The target was a HEAT repeat domain-containing protein from Nostocales.

Target sequence: MLQLAPTDSVAIVASFLFDPKEQICELAALTLGESRLEEAFDLLRNCWQQTRNVELRGTLLLAIGMLRQDKAIDYLISIVAQGKDIDAKDAIAALAIYREDRELWQRVDQASKQRANQ

Starting binder sequence: MSEEEEEEEERRERKLREFRKLRDKFDELIDDYSARYDEISERARSAGGDDPDRIRREREELKAEFRRKIRETLRRVEEIQKQ

Here is the predicted structure of the unmutated complex.
């Protein structure tokens, strides 16, 4: 899809999210997360949903957290509440950069308690 | 072909050449990263007694180095697009 300046950069980095070498996928995911580009969330989420590699899934959630976008945070919190145990643990780790945000961390704690009551 | 059409075609061709250079640059960065990552992994498997904390730090430093290089390359893409 034709895009403005940041979108061309996203396309270049995103092309490596599905590289056969895991370390390349990891580098691409972290680069996208650090970029904070609006388009990065959908790319990272789609990759996370298709990837079965446990370590890469954790890195993808970390990258999603690095975006500092409301939709990315909401997605991670939903995984804390309703995801598989491994994914919930990784989502909490990805949200750790927001530990100083009391309101957000209350949401994380709430999601964790909701999970424990299941 | 008008003078305006020739200028637009030249501009398009320059941008295409610059895009190819940046893609080649990314491929080179990816290859260098992969090779150096594999080198660290090889030393970690060695019976030479490398400290696990040192291996972890080397990997993190390598990731940070290449993220910086990738960011610089992306900045150049943005400069080309601004004219």
């Amino acid at each position: 899809m034709l895009q403005l300046a940041p979108t061309d950069s996203v396309a270049i980095v995103a092309s490596f999210l599905f590289d056969p070498k895991e370390q390349i996928c990891e580098l691409a995911a972290l680069t996208l997360g650090e970029s904070r580009l609006e388009e990065a969330f959908d790319l990272l989420r789609n990759c996370w949903q298709q990837t079965r590699n446990v370590e890469l899934r954790g890195t993808l959630l970390l990258a999603i957290g690095m975006l500092r976008q409301d939709k990315a945070i909401d997605y991670l919190i939903s995984i804390v509440a309703q995801g598989k145990d491994i994914d919930a643990k990784d989502a909490i780790a990805a949200l750790a950069i927001y530990r100083e945000d009391r309101e957000l961390w209350q949401r994380v704690d709430q999601a964790s308690k909701q999970r424990a009551n299941q | 072909m008008s003078e305006e059409e020739e200028e637009e075609e030249e501009r398009r061709e320059r941008k295409l050449r610059e895009f190819r250079k940046l893609r080649d640059k990314f491929d080179e960065l990816i290859d260098d990263y992969s090779a150096r990552y594999d080198e660290i992994s090889e030393r970690a498997r060695s019976a030479g007694g490398d400290d696990p904390d040192r291996i972890r730090r080397e990997r993190e430093e390598l990731k940070a180095e290449f993220r910086r290089k990738i960011r610089e390359t992306l900045r150049r893409v943005e400069e080309i697009q601004k004219q």

All structures here were computed, and the effect of each sequence change was inferred from a prediction of the interface rather than measured.

The first variant made two binder substitutions, Y37->H in the first helix and Q81->E in the second. Predicted affinity fell sharply. Y37 had packed against target Q23, while Q81 only grazed target A5, P6 and D8. The variant could not be placed reliably on the target. A smaller ring at 37 or a new negative charge near target D8 could have been responsible.

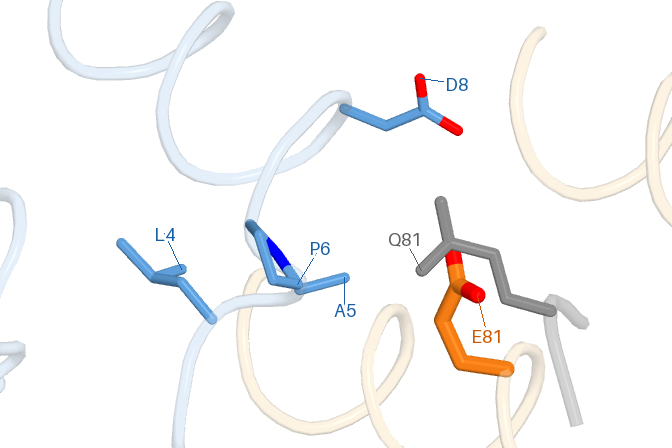
Binder Q81->E near target L4, A5, P6 and D8, with the old side chain gray, the new one orange and target residues blue. Only one of the repeated predictions is pictured each time, with dashes for its possible hydrogen bonds; only those that persist from model to model count as bonds in the text.

Y33->F and Y37->W, both in the binder's first helix, together ranked far worse than the incumbent, the best design so far. Both tyrosines had rested on target Q23, and Y33 also on target L27. No dependable binding mode emerged, although both positions stayed aromatic, which suggested that ring shape or a hydroxyl mattered here.

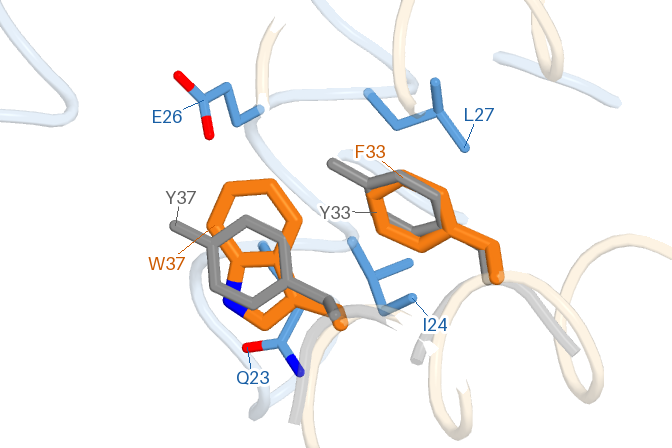
Binder Y33->F and Y37->W, laid onto the earlier design's pose, with target Q23, I24, E26 and L27.

Pairing R23->L with Q81->H brought a steep fall in predicted affinity. Binder R23, in the first helix, had only brushed target I12, S15 and F16, and binder Q81 was similarly peripheral. Such light contacts did not explain why the modelled complex became uncertain.

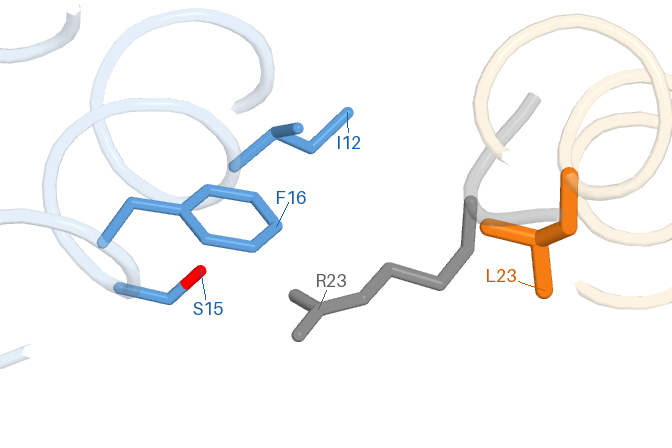
Binder R23->L, laid onto the earlier design's pose, with target I12, S15 and F16.

The variant with V77->Y and Q81->S, near the end of the binder's second helix, ranked worse. V77 had made glancing contact with target S9 and I12. A tyrosine may have been too bulky there, but the variant's placement was unreliable and the serine's effect could not be separated.

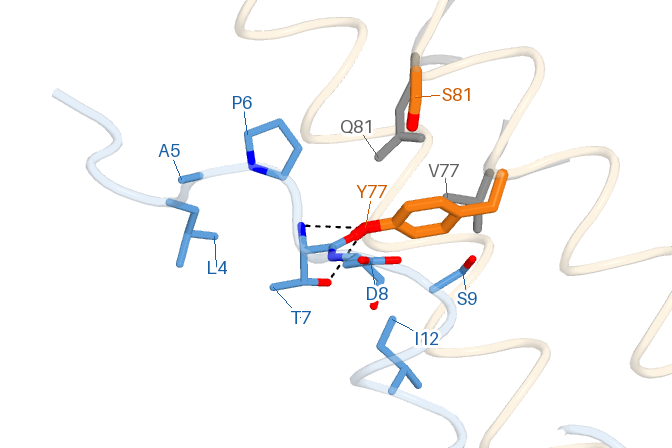
Binder V77->Y and Q81->S with target L4 through S9 and I12.

With R71->V alone, in the second helix, predicted affinity rose sharply and the variant became the incumbent. The arginine had formed a salt bridge with target E34, whereas the valine packed against target E34 and S35. Binder L22 also gained packing on target S9 and I12, while binder F26 lost target F16 and binder S34 lost its hydrogen bond to target Q23. Exposed salt bridges often contribute little because water competes for both charges, and the compact valine may have let the helices seat better.

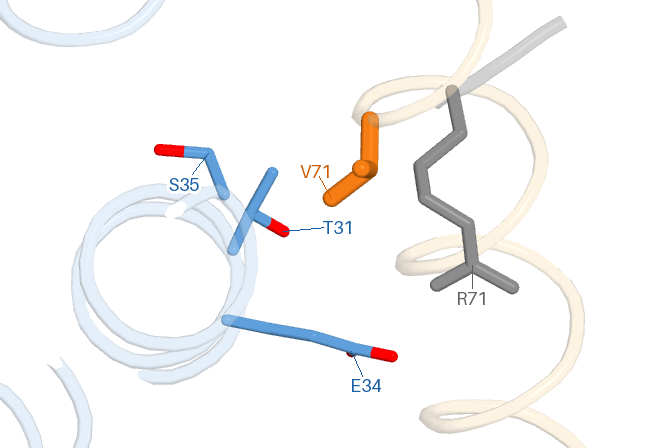
Binder R71->V with target T31, E34 and S35.

Next came I70->G with E78->R, which ranked far below the incumbent. Binder I70 had packed on target L27 and T31, and binder E78, further along the second helix, had just reached target L37. The prediction gave no trustworthy complex. Glycine removes the side chain and destabilizes helices, making it the likelier cause, though it was not tested alone.

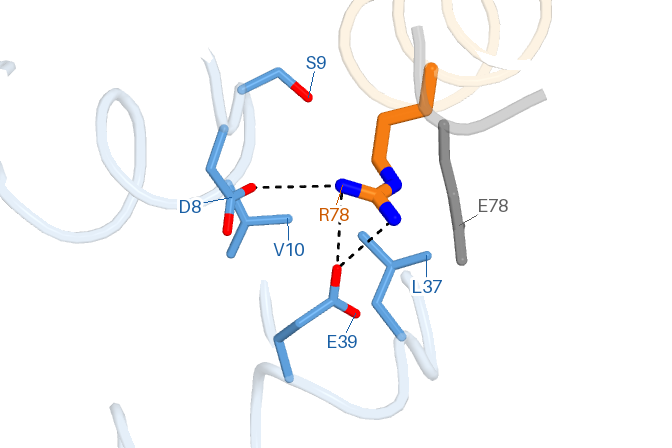
Binder E78->R with target D8, S9, V10, L37 and E39.

When R23->E accompanied E78->R, predicted affinity dropped steeply. Locally, both new binder residues looked comfortable: E23 packed on target I12, and R78 packed on target L37 and formed a salt bridge with target E39. Binder L22, however, lost its packing on target S9 and I12. That loss, or the charge reversal at 23, may have outweighed the new contacts.

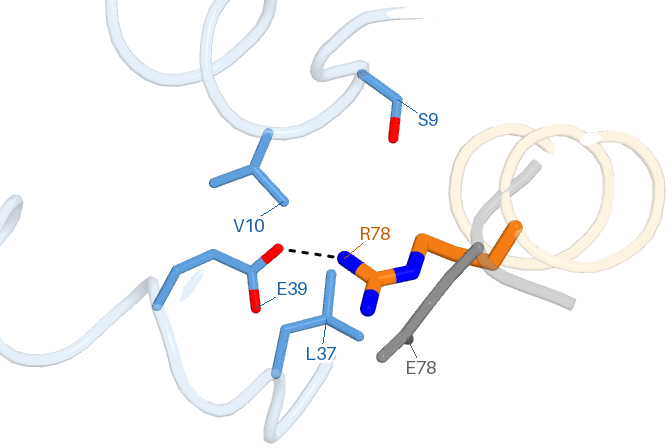
Binder E78->R with target S9, V10, L37 and E39.

Y33->F by itself ranked far worse. Binder Y33 had lain against target Q23, I24 and L27, and with phenylalanine there the binder had no convincing position on the target. Only the hydroxyl had been removed, so this site appeared to need a polar tip as well as a ring.

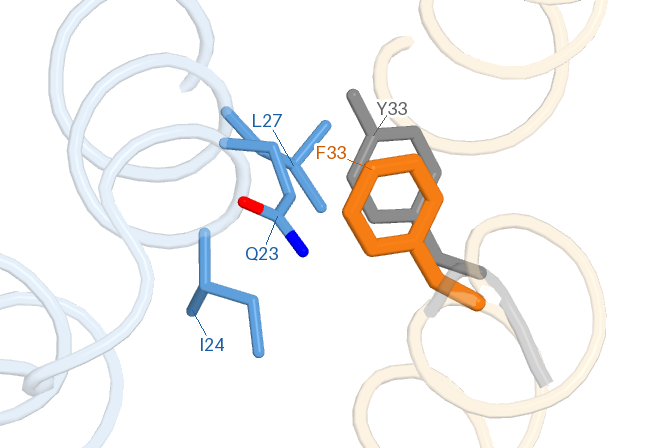
Binder Y33->F with target Q23, I24 and L27.

The substitution S34->D, in the first helix, greatly lowered predicted affinity. The serine had hydrogen bonded to K21 in a target loop. The aspartate formed a salt bridge with that lysine, packed on it and on target I24, and hydrogen bonded to target Q23. Binder D38 also bonded to target Q23, while binder Y33 lost target I24. These mostly added contacts did not explain the fall, although stripping water from a carboxylate can cost more than its new bonds repay.

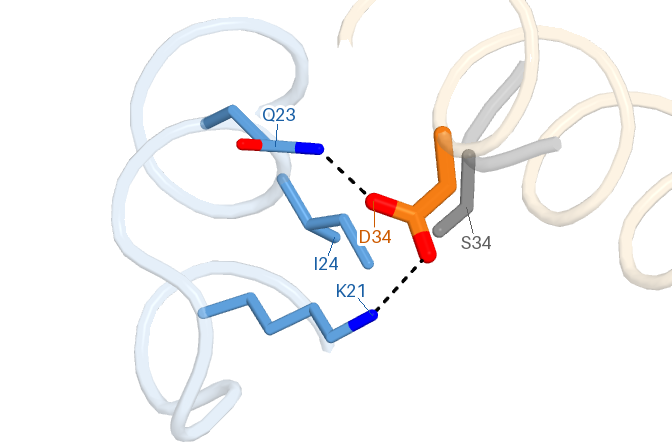
Binder S34->D with target K21, Q23 and I24.

A variant combining K15->R and I30->S in the first helix ranked much worse. Binder K15 had no lasting contact with the target, but binder I30 had packed on target F16 and I24. No reliable complex was obtained, plausibly because a small polar serine could not cover that hydrophobic patch.

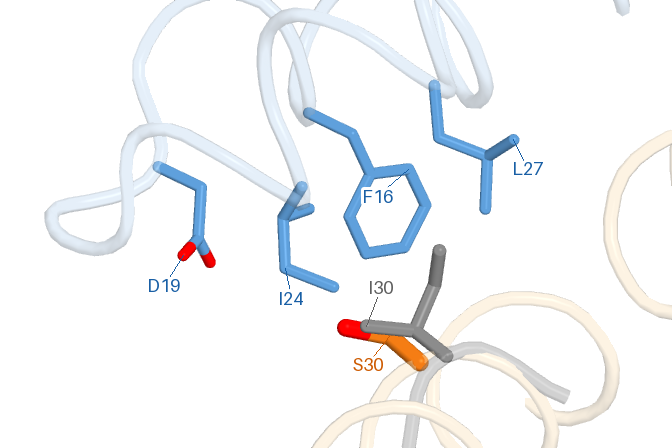
Binder I30->S with target F16, D19, I24 and L27.

Predicted affinity rose with K15->I and F19->Y, and this variant became the incumbent. Binder I15 lightly touched target M1 and L2, where the lysine had made no consistent contact. Binder F19 had packed on target P6 and D8, and the tyrosine packed on target D8 and I12 instead, while binder Y33 lost target I24. A ring with a hydroxyl may suit this partly polar edge, but either substitution could have supplied the gain.

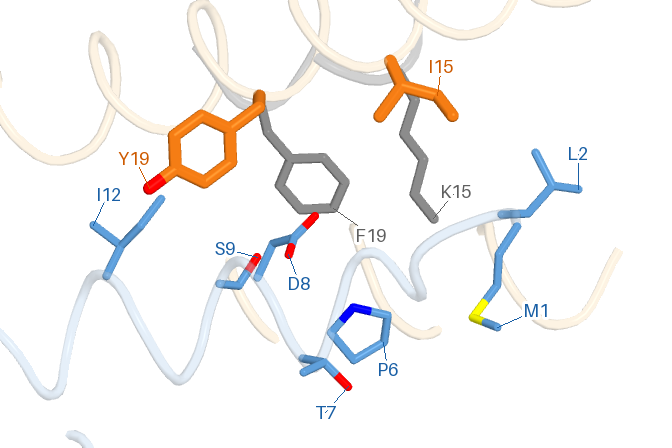
Binder F19->Y and K15->I with target M1, L2, P6 through S9 and I12.

R23->F together with E78->M ranked far worse. In the incumbent, binder R23 packed on target I12 and binder E78 on target P6 and L37. Hydrophobic replacements might have seemed to suit those neighbors, yet the binder's placement became uncertain.

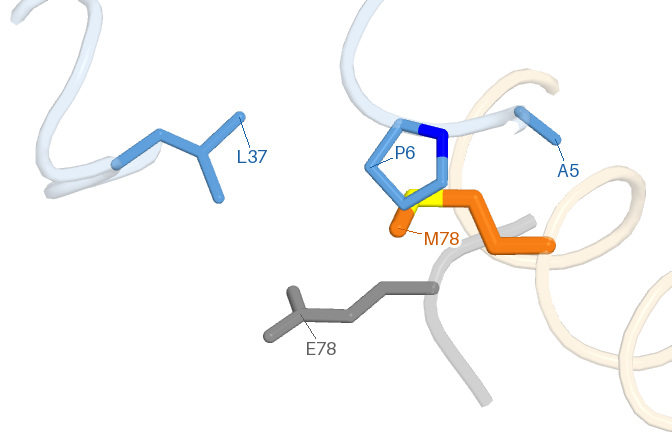
Binder E78->M, laid onto the earlier design's pose, with target A5, P6 and L37.

Tested alone, R23->F also sent predicted affinity far down. Again no credible complex was found, so this substitution sufficed without the methionine. Arginine can lay its flexible stem on target I12 while keeping its charge in water, which a rigid ring cannot imitate. Since leucine and glutamate had also appeared in poorer variants, binder position 23 seemed to prefer a long, positive side chain.

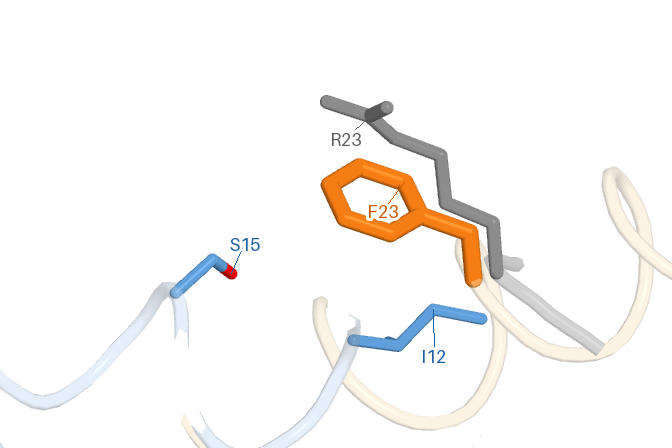
Binder R23->F with target I12 and S15.

The variant carrying D38->L and K63->V fell far in the ranking. Binder D38, in the first helix, had formed a salt bridge with target K21. Binder K63, in the second, had both packed on and formed a salt bridge with target E26. Neither replacement could pair with a charge, which may be why no well-defined complex emerged, though their shares were unknown.

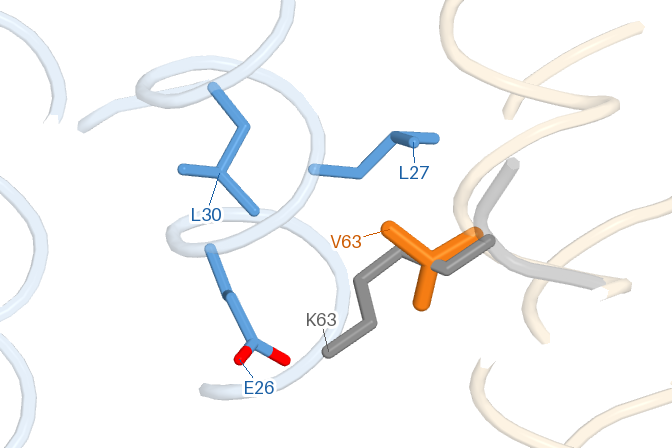
Binder K63->V, laid onto the earlier design's pose, with target E26, L27 and L30.

Combining R67->A with E78->R in the second helix raised predicted affinity, and both were carried forward in the new incumbent. Binder R67 had packed on target L30 and formed a salt bridge with target E34, whereas the alanine only skimmed target L27, T31 and E34. Binder R78 exchanged the glutamate's contact with target P6 for V10, kept L37, and added a salt bridge to target E39.

Elsewhere, binder K63 took up packing on target L30, and binder Y33 regained target I24 and hydrogen bonded to the backbone of target Q23. Binder D38 lost its salt bridge to target K21, and binder R75 its bond to the backbone of target E34. The two earlier falls involving E78->R may therefore have come from its partner substitutions, but its own contribution was never isolated.

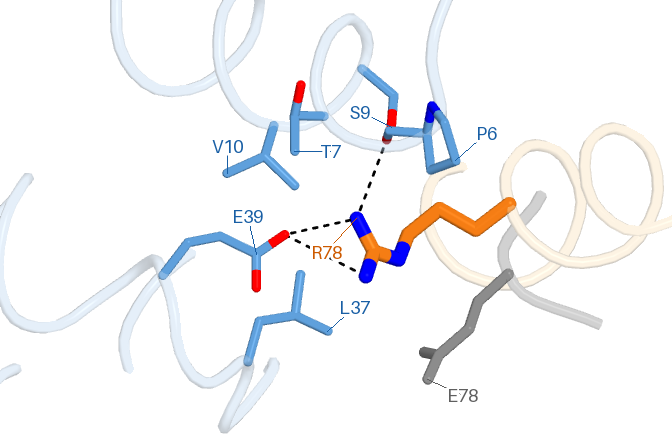
Binder E78->R with target P6, T7, S9, V10, L37 and E39.

Q81->F ranked far worse. Binder Q81 had no persistent target contact, and the phenylalanine packed on target P6, but binder R78 lost its packing on target V10. The ring may have disturbed a more useful neighbor, though this small exchange hardly accounted for so large a fall.

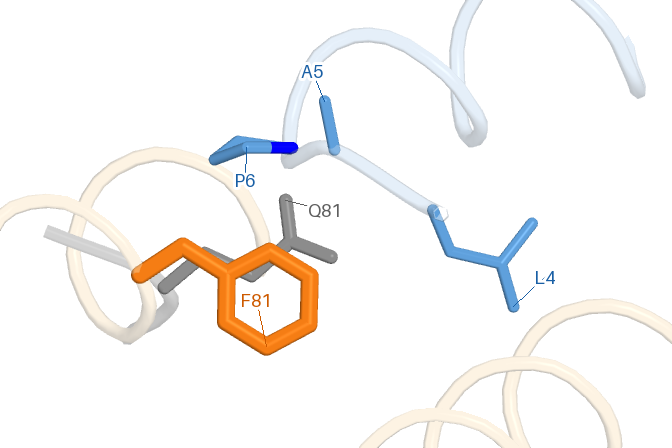
Binder Q81->F with target L4, A5 and P6.

Predicted affinity declined greatly with D27->V and Y37->M in the first helix. Binder D27 had grazed target F16, while the valine made no regular contact, and M37 packed on target Q23 as the tyrosine had. Binder D38 recovered its salt bridge to target K21, and binder L74 gained target L37. However, binder L22, F26 and L74 lost target I12, S9 and V13, respectively, suggesting a shift that loosened the central packing.

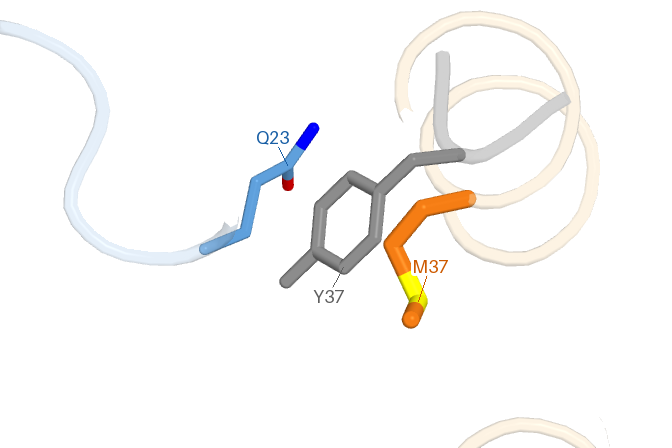
Binder Y37->M with target Q23.

F26->Y with R75->W gave a far worse ranking. Binder F26 had packed on target S9, I12 and V13, and the tyrosine kept only the latter two. Binder R75 had lightly touched target E34 and S35, while the tryptophan packed on target L37. Binder Q81 gained target P6, but binder L22 lost target I12 and binder R78 lost target V10. Either enlarged side chain could have pushed its neighbors off the target.

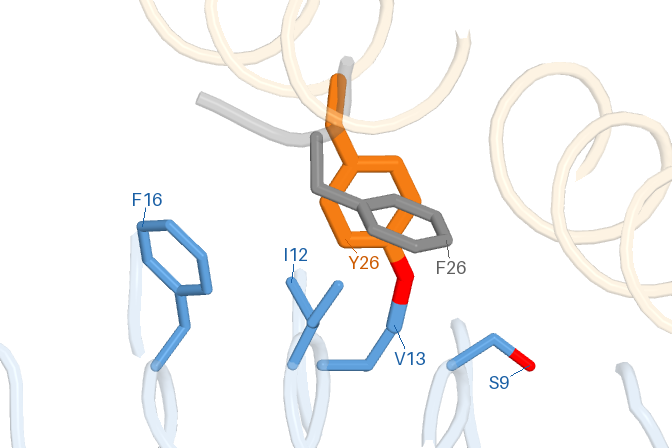
Binder F26->Y with target S9, I12, V13 and F16.

R11->K and R23->K, both in the first helix, left predicted affinity about the same, and the incumbent stayed. Neither residue at binder position 11 held a target contact. Binder R23 had packed on target I12 and hydrogen bonded to target S15, whereas the lysine only brushed I12. Binder A67 gained packing on target T31, and binder K63 lost target L30. The tolerance of lysine suggested that a flexible, positive side chain at 23 mattered more than that hydrogen bond.

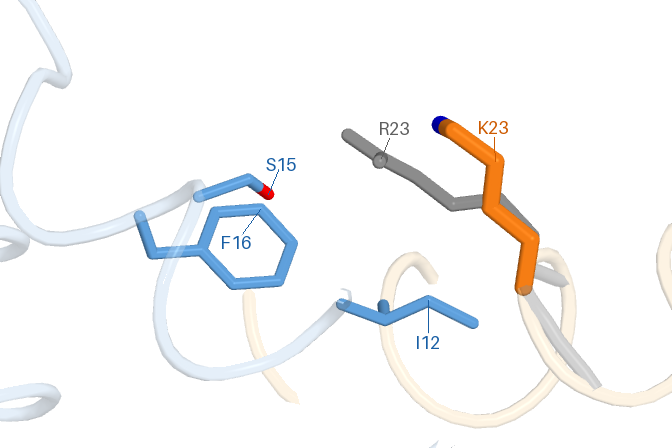
Binder R23->K with target I12, S15 and F16.

The best design overall carried K15->I, F19->Y, R67->A, R71->V and E78->R. It ranked far better than the start, and its interface was predicted with confidence.

Final binder sequence: MSEEEEEEEERRERILREYRKLRDKFDELIDDYSARYDEISERARSAGGDDPDRIRREREELKAEFARKIVETLRRVREIQKQ

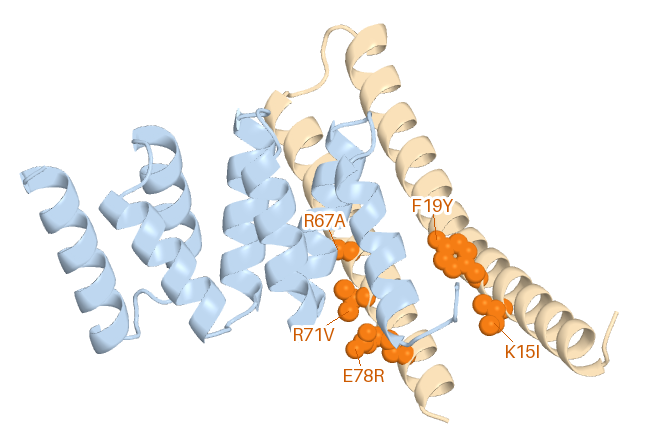
The whole final complex, with the target pale blue, the binder pale orange and side chains that differ from the start as orange spheres.

The predictions favored a largely hydrophobic core, with binder L22, F26, I30 and L74 covering target S9, V10, I12, V13, F16 and I24, and binder F66 and I70 covering target L27 and T31. Binder Y33 appeared to need its hydroxyl beside target Q23, and the best designs kept Y37 there too. Near target E34 and S35, a compact valine at binder 71 gave the clearest gain. Alanine at 67, tyrosine at 19 and isoleucine at 15 each belonged to an improving pair.

Around that core, the predictions favored long, positive binder side chains: arginine or lysine at 23 beside target I12, K63 facing target E26, and R78 reaching target E39. They disfavored phenylalanine at binder 23, 33 or 81 and aspartate at 34. Less certainly, they argued against shrinking I30 or I70 and against enlarging F26, R75 or V77. Added contacts or salt bridges often accompanied a worse ranking when existing packing was lost.